A tryptophan on a beta strand, flanked by a hydrophobic patch and a charged loop, marks the site on bacterial small ribosomal subunit protein bS6 where this antibody Fv is modelled to sit. All structures and binding outcomes here come from computation, and none has been measured.

Target: MIIERRCRMHKYEAMVIVKPDLSDEDKKILFKQIDDAIVKNGGQITQSGVWAERRKLYFPIKKFMEGIYYLSAFTAPAAAVKEVRSIFRINENILRVLFTRMDN

Starting Fv: VH: EVQLVQSGAEVKKPGSSVKVSCKASGYTFGFTFFNWVRQAPGQGLEWMGEISAGLGVLFYAQKFQGRVTITADKSTSTAYMELSSLRSEDTAVYYCARLTPSLDQGLQKFYWGQGTTVTVSS VL: DIQMTQSPSSLSASVGDRVTITCRISENVYKNLAWYQQKPGKAPKLLIYAADNLEDGVPSRFSGSGSGTDFTLTISSLQPEDFATYYCQHYYSPPSTFGQGTKLEIK

Modelled complex:
């Protein structure tokens, strides 16, 4: 008897670099939106939080020389990463997003 | 608690190369910056370079450009530093250090390995 | 290139003195600054991270202050075990360089 796993879950980390000039309230809203987008697309957050409060960008983005780095570690099917990346790209407060796969 | 364990002391001849390893135990974020720092006898701390595999970045201090190679292996949580064309002034203790935050506060700090003594003598 | 200057380069002080070491940086590093203590033959020991956060296990007589370009390490009442070399380090951007060090000696 074969028990099918219809959805392969992989371990990912997302680094989301956001505008440095957001208010504390707007930052909290944005960070929640980031994690919520991952969850709504089939991800499960294992840990998340501010990686660096203020750090120089390796190259300027939209005239910003620095940003707030937010990390979210999660498990998800590979298809979720594509969808989540698309959601983050249209957010005006997100300067850059990077994903890395942790389990291969 | 994550610990960094470096490879053992090395004695090298001028003109040769040395490769120092730095293994992190426990979970290491893919965006972690691994740094290499050295200290020659009686001298200050000298930053050599850094790597973050997750960010896709690699930087070398200008002084070591062309002689240093820094790599990381995510599957083994190990960083490497190779220094080529060794000379006597490369005699030093070589440290790895990782820069990572506690995510509950977002405050980054360095966690240091124990150091690796490299002696270059004829 | 971010330039870092510690002051003073060396300092003589007595047990019980209040000691202040400064680190000036050529550009704004916000709070991305650490202080280290190093004794001969030993690895650097982290004292302060993120400008003003005391590392676990470090005595409360050590404190850090400042942000941006001017940072201070203070030892409120010097103890015999505090005679060492002290370094600041920024980590805002590469290169994450160190100050030249401050040697603290017993008077």
């Amino acid at each position: 008897m074969i028990i099918e796993r219809r959805c392969r879950m992989h371990k990912y980390e997302a680094m989301v670099i956001v505008k440095p000039d957001l208010s504390d309230e707007d930052k909290k809203i944005l960070f929640k939106q980031i994690d919520d987008a991952i969850v709504k697309n089939g991800g499960q957050i294992t840990q998340s939080g501010v990686w660096a409060e203020r750090r120089k960008l390796y190259f300027p983005i939209k005239k910003f020389m620095e940003g707030i780095y937010y990390l979210s570690a999660f498990t998800a099917p590979a298809a979720a990463v594509k969808e989540v990346r698309s959601i983050f790209r249209i957010n005006e407060n997100i300067l850059r997003v990077l994903f890395t796969r942790m389990d291969n | 608690e994550v610990q960094l364990v470096q490879s053992g002391a090395e004695v090298k001849k001028p003109g040769s190369s040395v490769k120092v390893s730095c293994k992190a135990s426990g979970y290491t974020f893919g965006f972690t910056f691994f740094n290499w720092v050295r200290q020659a006898p009686g001298q200050g701390l000298e930053w050599m370079g850094e790597i973050s595999a997750g960010l896709g970045v690699l930087f070398y201090a200008q002084k070591f450009q062309g002689r240093v190679t820094i790599t990381a292996d995510k599957s083994t949580s190990t960083a490497y530093m190779e220094l080529s064309s060794l000379r006597s002034e490369d005699t030093a203790v070589y440290y790895c250090a990782r820069l990572t935050p506690s995510l509950d506060q977002g405050l980054q700090k360095f966690y240091w390995g124990q150091g690796t003594t490299v002696t270059v003598s004829s | 290139d971010i330039q870092m200057t510690q002051s003073p380069s060396s300092l003589s002080a007595s047990v019980g003195d209040r000691v202040t070491i400064t680190c000036r940086i050529s550009e704004n590093v916000y709070k991305n600054l650490a202080w280290y203590q190093q004794k001969p033959g030993k690895a650097p020991k982290l004292l302060i991270y993120a400008a003003d956060n005391l590392e676990d296990g470090v005595p409360s007589r050590f404190s850090g202050s400042g942000s941006g370009t001017d940072f201070t390490l203070t030892i409120s009442s010097l103890q015999p075990e505090d005679f060492a070399t002290y370094y600041c380090q920024h980590y805002y951007s590469p290169p994450s360089t160190f100050g030249q060090g401050t040697k603290l000696e017993i008077k």

Numbering is sequential along each chain, not by an antibody scheme. Antibody residues are marked heavy-chain or light-chain; unmarked residues belong to the target.

Initially, heavy-chain CDR-H1 and CDR-H3 cover the strands around that tryptophan, Trp51, with heavy-chain Phe31 lying across Met15, Leu71 and Leu98. The light chain meets the loop residues Arg54, Arg55, Lys56 and Glu66. Each mutant is built from and compared with the incumbent, the best design so far.

The first mutant, heavy-chain p.Val57Thr and p.Gln108Asn, is predicted to weaken binding. The threonine in CDR-H2 still rests against Tyr58, and the asparagine in CDR-H3 gains a hydrogen bond to the Trp51 backbone. However, heavy-chain Phe29 leaves Trp51 and heavy-chain Lys74 loses a backbone hydrogen bond, which may outweigh the gain.

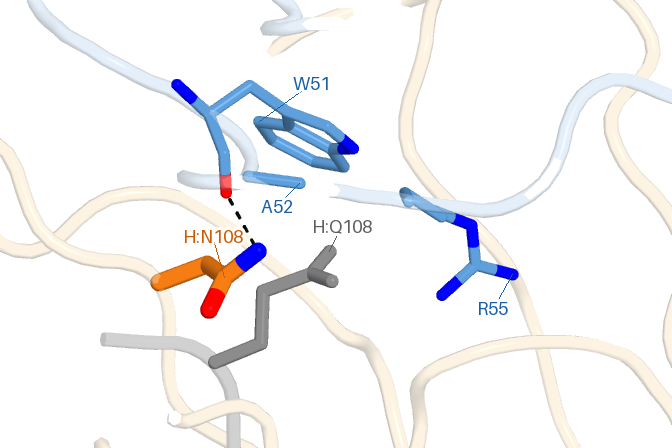
Heavy-chain p.Gln108Asn beside Trp51, Ala52 and Arg55, with the old side chain gray, the new one orange and target residues blue. The close-ups each come from a single predicted structure, whose polar contacts are dashed; a bond that most other predictions lack is treated as absent in the text.

Heavy-chain p.Phe29Ser and p.Leu55Phe with light-chain p.Tyr92Trp are predicted to boost binding. The serine trades broad packing for a hydrogen bond to Glu13. Where leucine only grazed the hydrophobic patch, the new phenylalanine covers Met15, Trp51, Tyr69 and Leu98. The CDR-L3 tryptophan gives up the tyrosine's hydrogen bonds but spreads over Arg54, Arg55, Lys56 and Glu66. Wider aromatic coverage plausibly helps, though no substitution is isolated. This mutant becomes the incumbent.

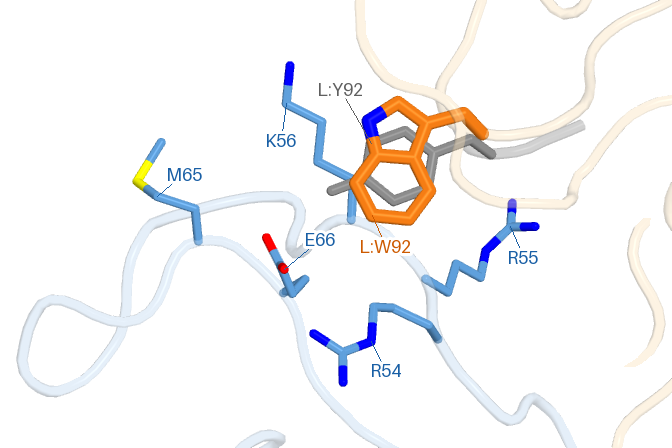
Light-chain p.Tyr92Trp with Arg54, Arg55, Lys56, Met65 and Glu66.

Heavy-chain p.Leu107Thr and p.Gln108Asn are predicted to be neutral. The threonine reaches Trp51, which the leucine did not steadily touch, while the shorter asparagine largely gives up the glutamine's hold on Trp51 and Ala52. The changes seem to cancel, and the incumbent stays.

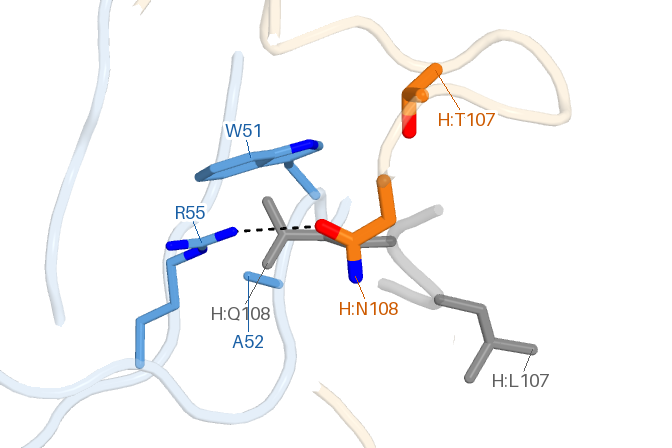
Heavy-chain p.Gln108Asn and p.Leu107Thr near Trp51, Ala52 and Arg55.

With heavy-chain p.Gly30Ser, p.Val57Thr and p.Leu107Thr, the modelled interaction gets weaker. The serine adds hydrogen bonds to Glu13 and Thr100, but heavy-chain Thr57 loses Tyr58 and heavy-chain Thr107 only brushes Trp51. Heavy-chain Phe33 and Phe55 also come off Trp51, so lost packing may be the cost.

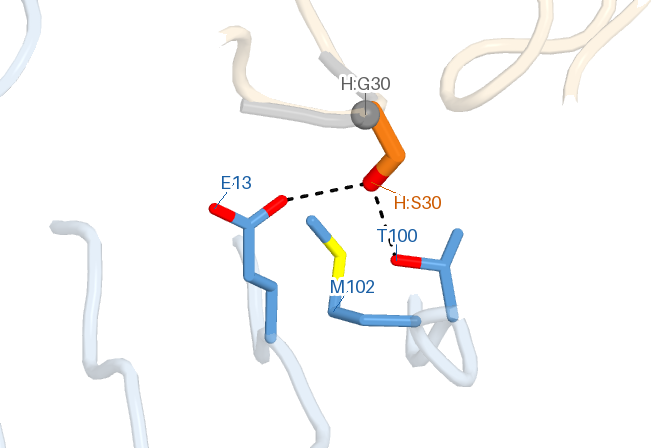
Heavy-chain p.Gly30Ser with Glu13, Thr100 and Met102.

Predicted binding is much weaker for heavy-chain p.Phe31His, p.Phe55Leu and p.Asp104Glu. Histidine hydrogen-bonds to Thr100 but no longer packs against Leu98, and leucine gives up Trp51 and Tyr69. The glutamate loses only a faint contact with Val50. Replacing both phenyl rings over the hydrophobic patch is the likely problem.

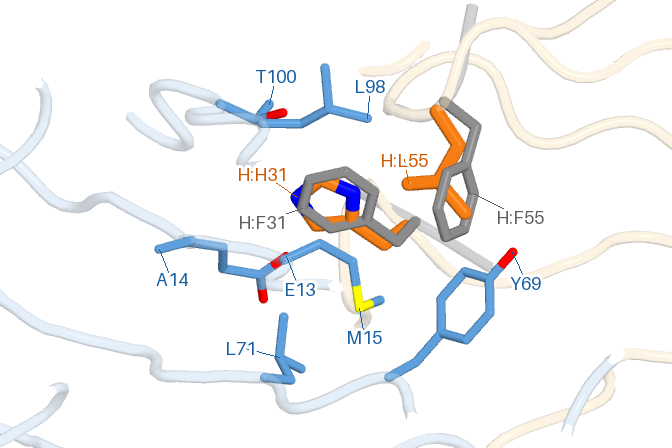
Heavy-chain p.Phe31His and p.Phe55Leu among Glu13, Ala14, Met15, Tyr69, Leu71, Leu98 and Thr100.

Heavy-chain p.Phe31Tyr and p.Phe59Trp with light-chain p.Asn32Ala are predicted to diminish binding sharply. Tyrosine keeps the ring's packing and adds hydrogen bonds to Thr100 and the Leu98 backbone. The bulkier tryptophan scarcely reaches Tyr58, however, and alanine cannot make the asparagine's bond to the Arg54 backbone. Either loss could matter, as could burying a hydroxyl.

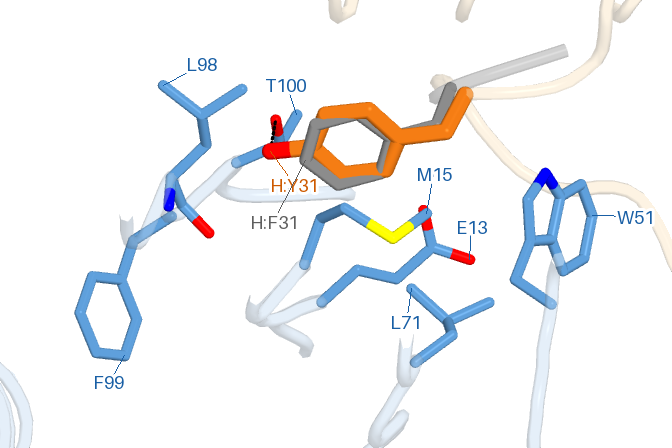
Heavy-chain p.Phe31Tyr amid Glu13, Met15, Trp51, Leu71, Leu98, Phe99 and Thr100.

Heavy-chain p.Gly30Phe and p.Leu103Ile are predicted to be deleterious. The phenylalanine keeps the backbone bond to Glu13 and adds packing against Thr100 and Met102, while isoleucine loses the leucine's contact with Gln47. Branching nearer the backbone may fit this CDR-H3 position poorly, but the contacts do not settle the cause.

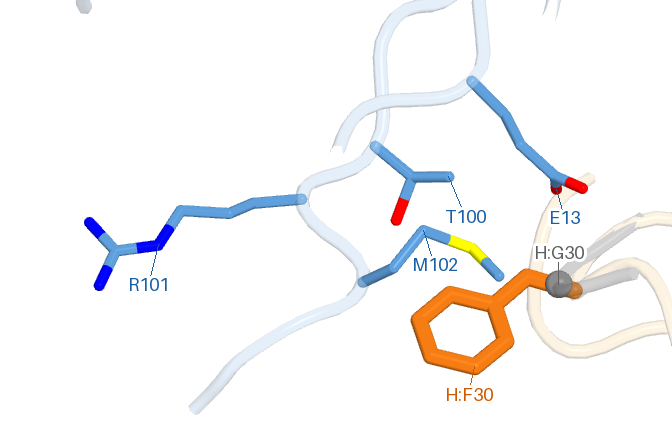
Heavy-chain p.Gly30Phe beside Glu13, Thr100, Arg101 and Met102.

Combining heavy-chain p.Gly30Ser, p.Leu107Thr and p.Gln108Asn is predicted to strengthen binding. The serine hydroxyl bonds to Glu13 and Thr100, the threonine pairs backbone to backbone with Val50, and the asparagine bonds to the Trp51 backbone. The latter two substitutions were predicted to be neutral as a pair, so the serine appears to make the difference in this setting, perhaps by anchoring CDR-H1. All three carry forward.

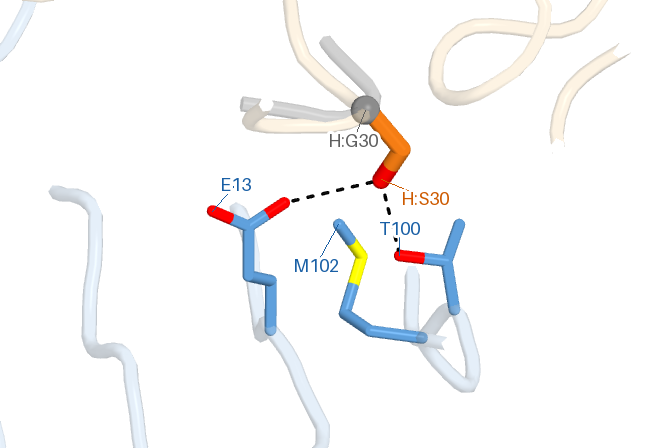
Heavy-chain p.Gly30Ser next to Glu13, Thr100 and Met102.

Heavy-chain p.Phe34Met and p.Gln105Arg are predicted to be beneficial. Neither the CDR-H1 position nor the CDR-H3 position steadily touches the target before or after, so contacts offer no explanation. Both substitutions join the incumbent.

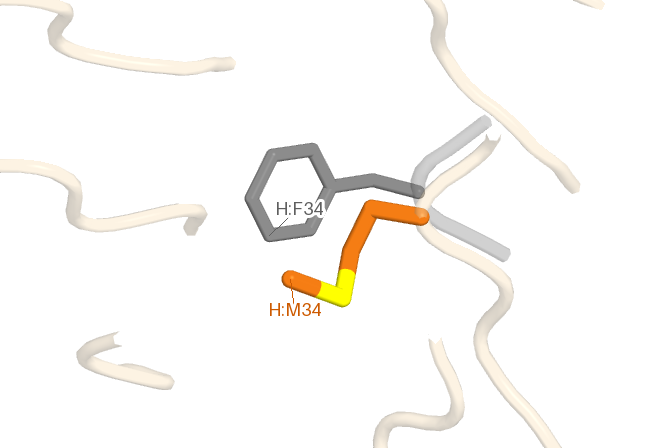
Heavy-chain p.Phe34Met, with no target residue near enough to draw.

For heavy-chain p.Asn108Ile with light-chain p.Tyr30Asn and p.Pro94Trp, the modelled interaction gets far weaker. Isoleucine still touches Trp51 but has no amide to bond to its backbone. In CDR-L1, the short asparagine keeps Arg54 but loses both packing and a hydrogen bond with Glu66. The tryptophan meets Tyr58 as proline did. The two lost polar links are plausible causes.

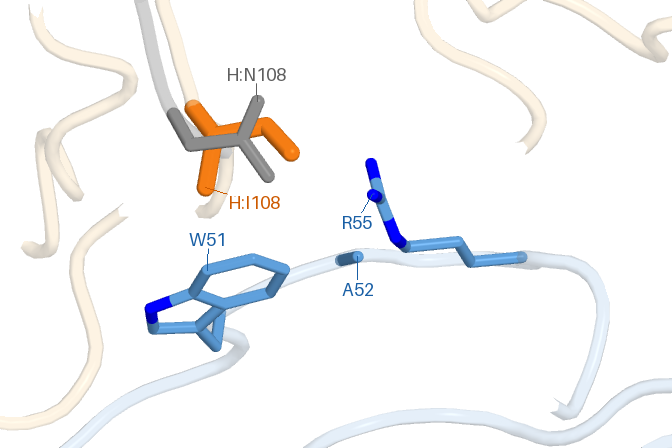
Heavy-chain p.Asn108Ile near Trp51, Ala52 and Arg55.

Heavy-chain p.Ser30His and p.Val57Met with light-chain p.Trp92Thr are predicted to weaken binding. Histidine retains the serine's packing but not its side-chain bonds to Glu13 and Thr100, and methionine stays against Tyr58. Threonine reaches only Lys56, probably being too small to cover the long side chains of the charged loop.

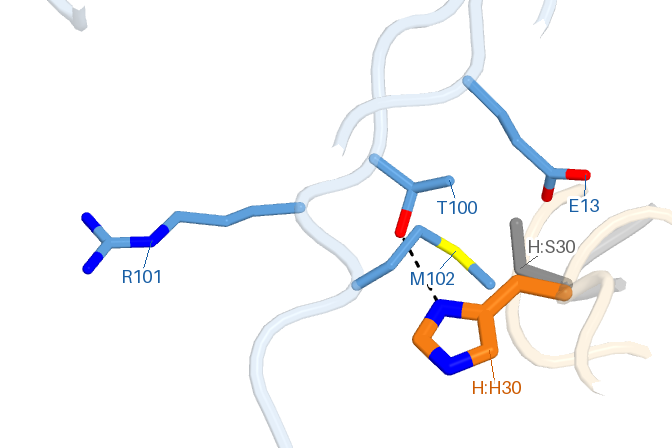
Heavy-chain p.Ser30His with Glu13, Thr100, Arg101 and Met102.

Predicted binding is weaker with heavy-chain p.Val57Ser and light-chain p.Glu27Asp and p.Trp92Glu. Serine still touches Tyr58, and the aspartate forms a salt bridge with Arg54 in place of Lys56. The new glutamate bonds to the loop's backbone but gives up the tryptophan's packing against Arg55, Lys56 and Glu66. The pose shifts and heavy-chain Ser29 and Ser30 lose Glu13, so adding negative charge near this basic loop seems insufficient.

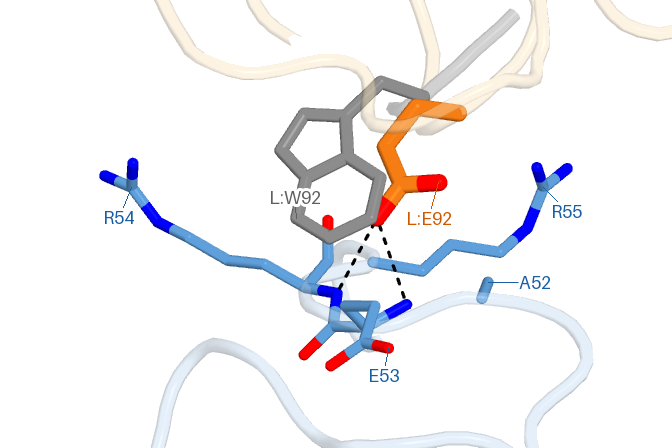
Light-chain p.Trp92Glu with Ala52, Glu53, Arg54 and Arg55, the old binder overlaid on the new pose.

Heavy-chain p.Tyr27Trp and p.Leu103Ser with light-chain p.Tyr91Met are predicted to be strongly deleterious. The tryptophan loses contacts that were already marginal, and methionine preserves the backbone bond to Arg55. Serine keeps only Ser48 and Gly49, abandoning the leucine's packing against Gln47, Trp51 and Leu71. That lost cover probably contributes, along with heavy-chain Ser30 detaching from Glu13.

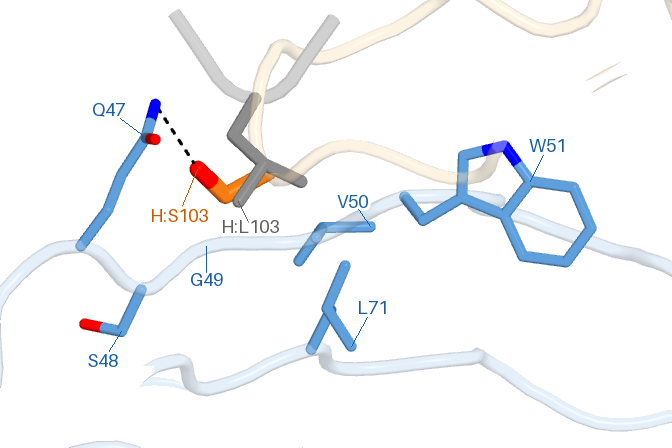
Heavy-chain p.Leu103Ser beside Gln47, Ser48, Gly49, Val50, Trp51 and Leu71.

Heavy-chain p.Ser29Gly, p.Phe55Tyr and p.Leu99Tyr are predicted to diminish binding greatly. Glycine forfeits the hydrogen bond to Glu13. Heavy-chain Tyr55 gains Ile17, Tyr58 and hydrogen bonds to Tyr69 and Arg96 but leaves Trp51, while heavy-chain Tyr99 touches Trp51 as leucine did. The new contacts apparently cannot replace the old ones.

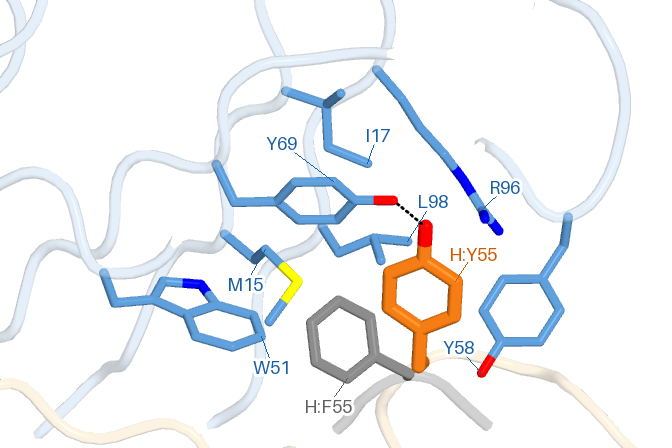
Heavy-chain p.Phe55Tyr among Met15, Ile17, Trp51, Tyr58, Tyr69, Arg96 and Leu98.

Heavy-chain p.Thr107Val with light-chain p.Tyr91Thr leaves predicted binding about the same. Valine loses the backbone pairing with Val50, which therefore looks dispensable. The light-chain threonine keeps the bond to Arg55, as suits a contact made through the backbone. The incumbent remains.

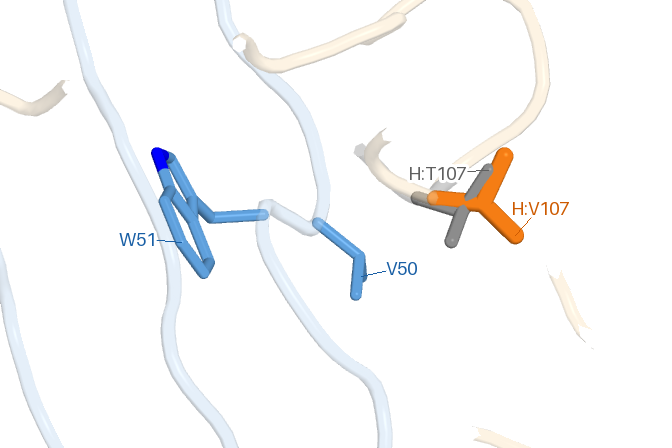
Heavy-chain p.Thr107Val next to Val50 and Trp51.

With heavy-chain p.Ser30Thr, p.Gly54Asp and p.Phe55Leu, predicted binding is far weaker. Threonine holds Glu13 but drops the hydrogen bond to Thr100, and aspartate brings a charge near Leu98 without gaining a partner. Leucine keeps only Leu98 of the ring's contacts, again suggesting that it underfills this spot.

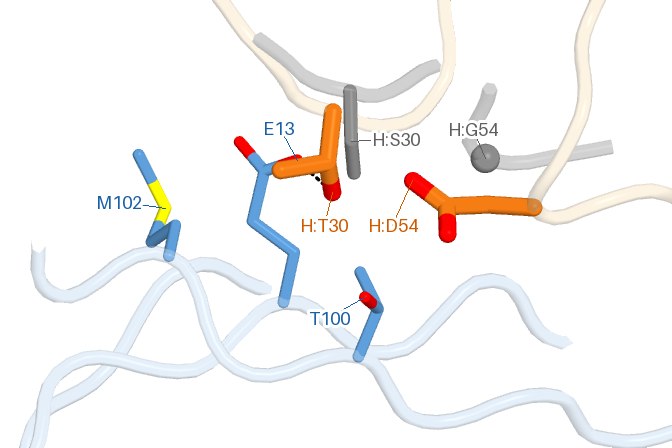
Heavy-chain p.Ser30Thr and p.Gly54Asp with Glu13, Thr100 and Met102.

Heavy-chain p.Phe31Val and p.Pro101Ile with light-chain p.Tyr30Phe are predicted to weaken binding severely. Valine retains none of the phenylalanine's contacts, isoleucine trades Trp51 for Met15, and the light-chain ring, without its hydroxyl, loses Glu66. The pose shifts and the CDR-H1 serines release Glu13, consistent with the removal of an anchor.

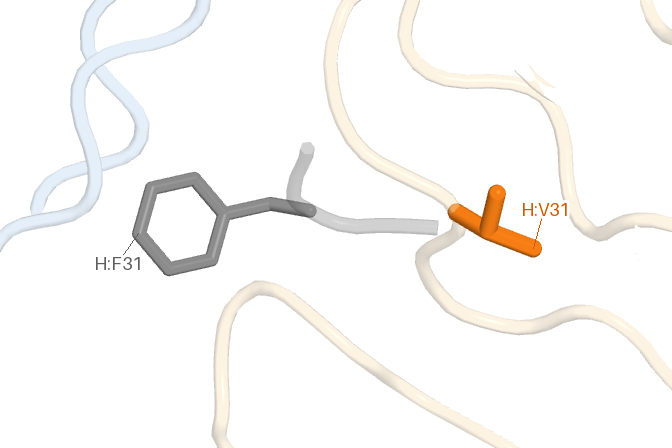
Heavy-chain p.Phe31Val, with the old binder overlaid on the new pose and no target residue near enough to draw.

The best design overall carries heavy-chain p.Phe29Ser, p.Gly30Ser, p.Phe34Met, p.Leu55Phe, p.Gln105Arg, p.Leu107Thr and p.Gln108Asn, plus light-chain p.Tyr92Trp. Its predicted binding is far stronger than the starting design's, and its interface is modelled with confidence.

Final Fv: VH: EVQLVQSGAEVKKPGSSVKVSCKASGYTSSFTFMNWVRQAPGQGLEWMGEISAGFGVLFYAQKFQGRVTITADKSTSTAYMELSSLRSEDTAVYYCARLTPSLDRGTNKFYWGQGTTVTVSS VL: DIQMTQSPSSLSASVGDRVTITCRISENVYKNLAWYQQKPGKAPKLLIYAADNLEDGVPSRFSGSGSGTDFTLTISSLQPEDFATYYCQHYWSPPSTFGQGTKLEIK

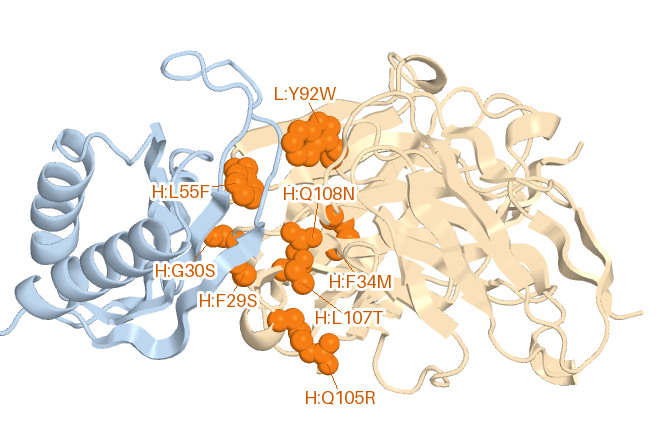
The final complex, with the target pale blue, the binder pale orange and side chains that differ from the start as orange spheres.

On this target, the predictions favor nonpolar cover for Trp51 and the patch of Met15, Leu71 and Leu98, supplied by heavy-chain Phe31, Phe55, Pro101 and Leu103. Around it they favor small hydrogen-bonding side chains: heavy-chain Ser29 and Ser30 for Glu13 and Thr100, and heavy-chain Asn108 for the Trp51 backbone. The charged loop appears to suit broad aromatics, light-chain Trp92 and Tyr30, with the tyrosine's hydroxyl reaching Glu66 and light-chain Asn32 holding the Arg54 backbone. Heavy-chain position 107 and light-chain position 91 look more tolerant.

Since substitutions came in groups, the cautions are inferences. The predictions disfavor shrinking the aromatic anchors, making the heavy-chain pair of phenylalanines more polar, enlarging heavy-chain Ser30, and replacing heavy-chain Val57 or Leu103. Extra hydrogen bonds do little for predicted binding when packing around Trp51 is lost.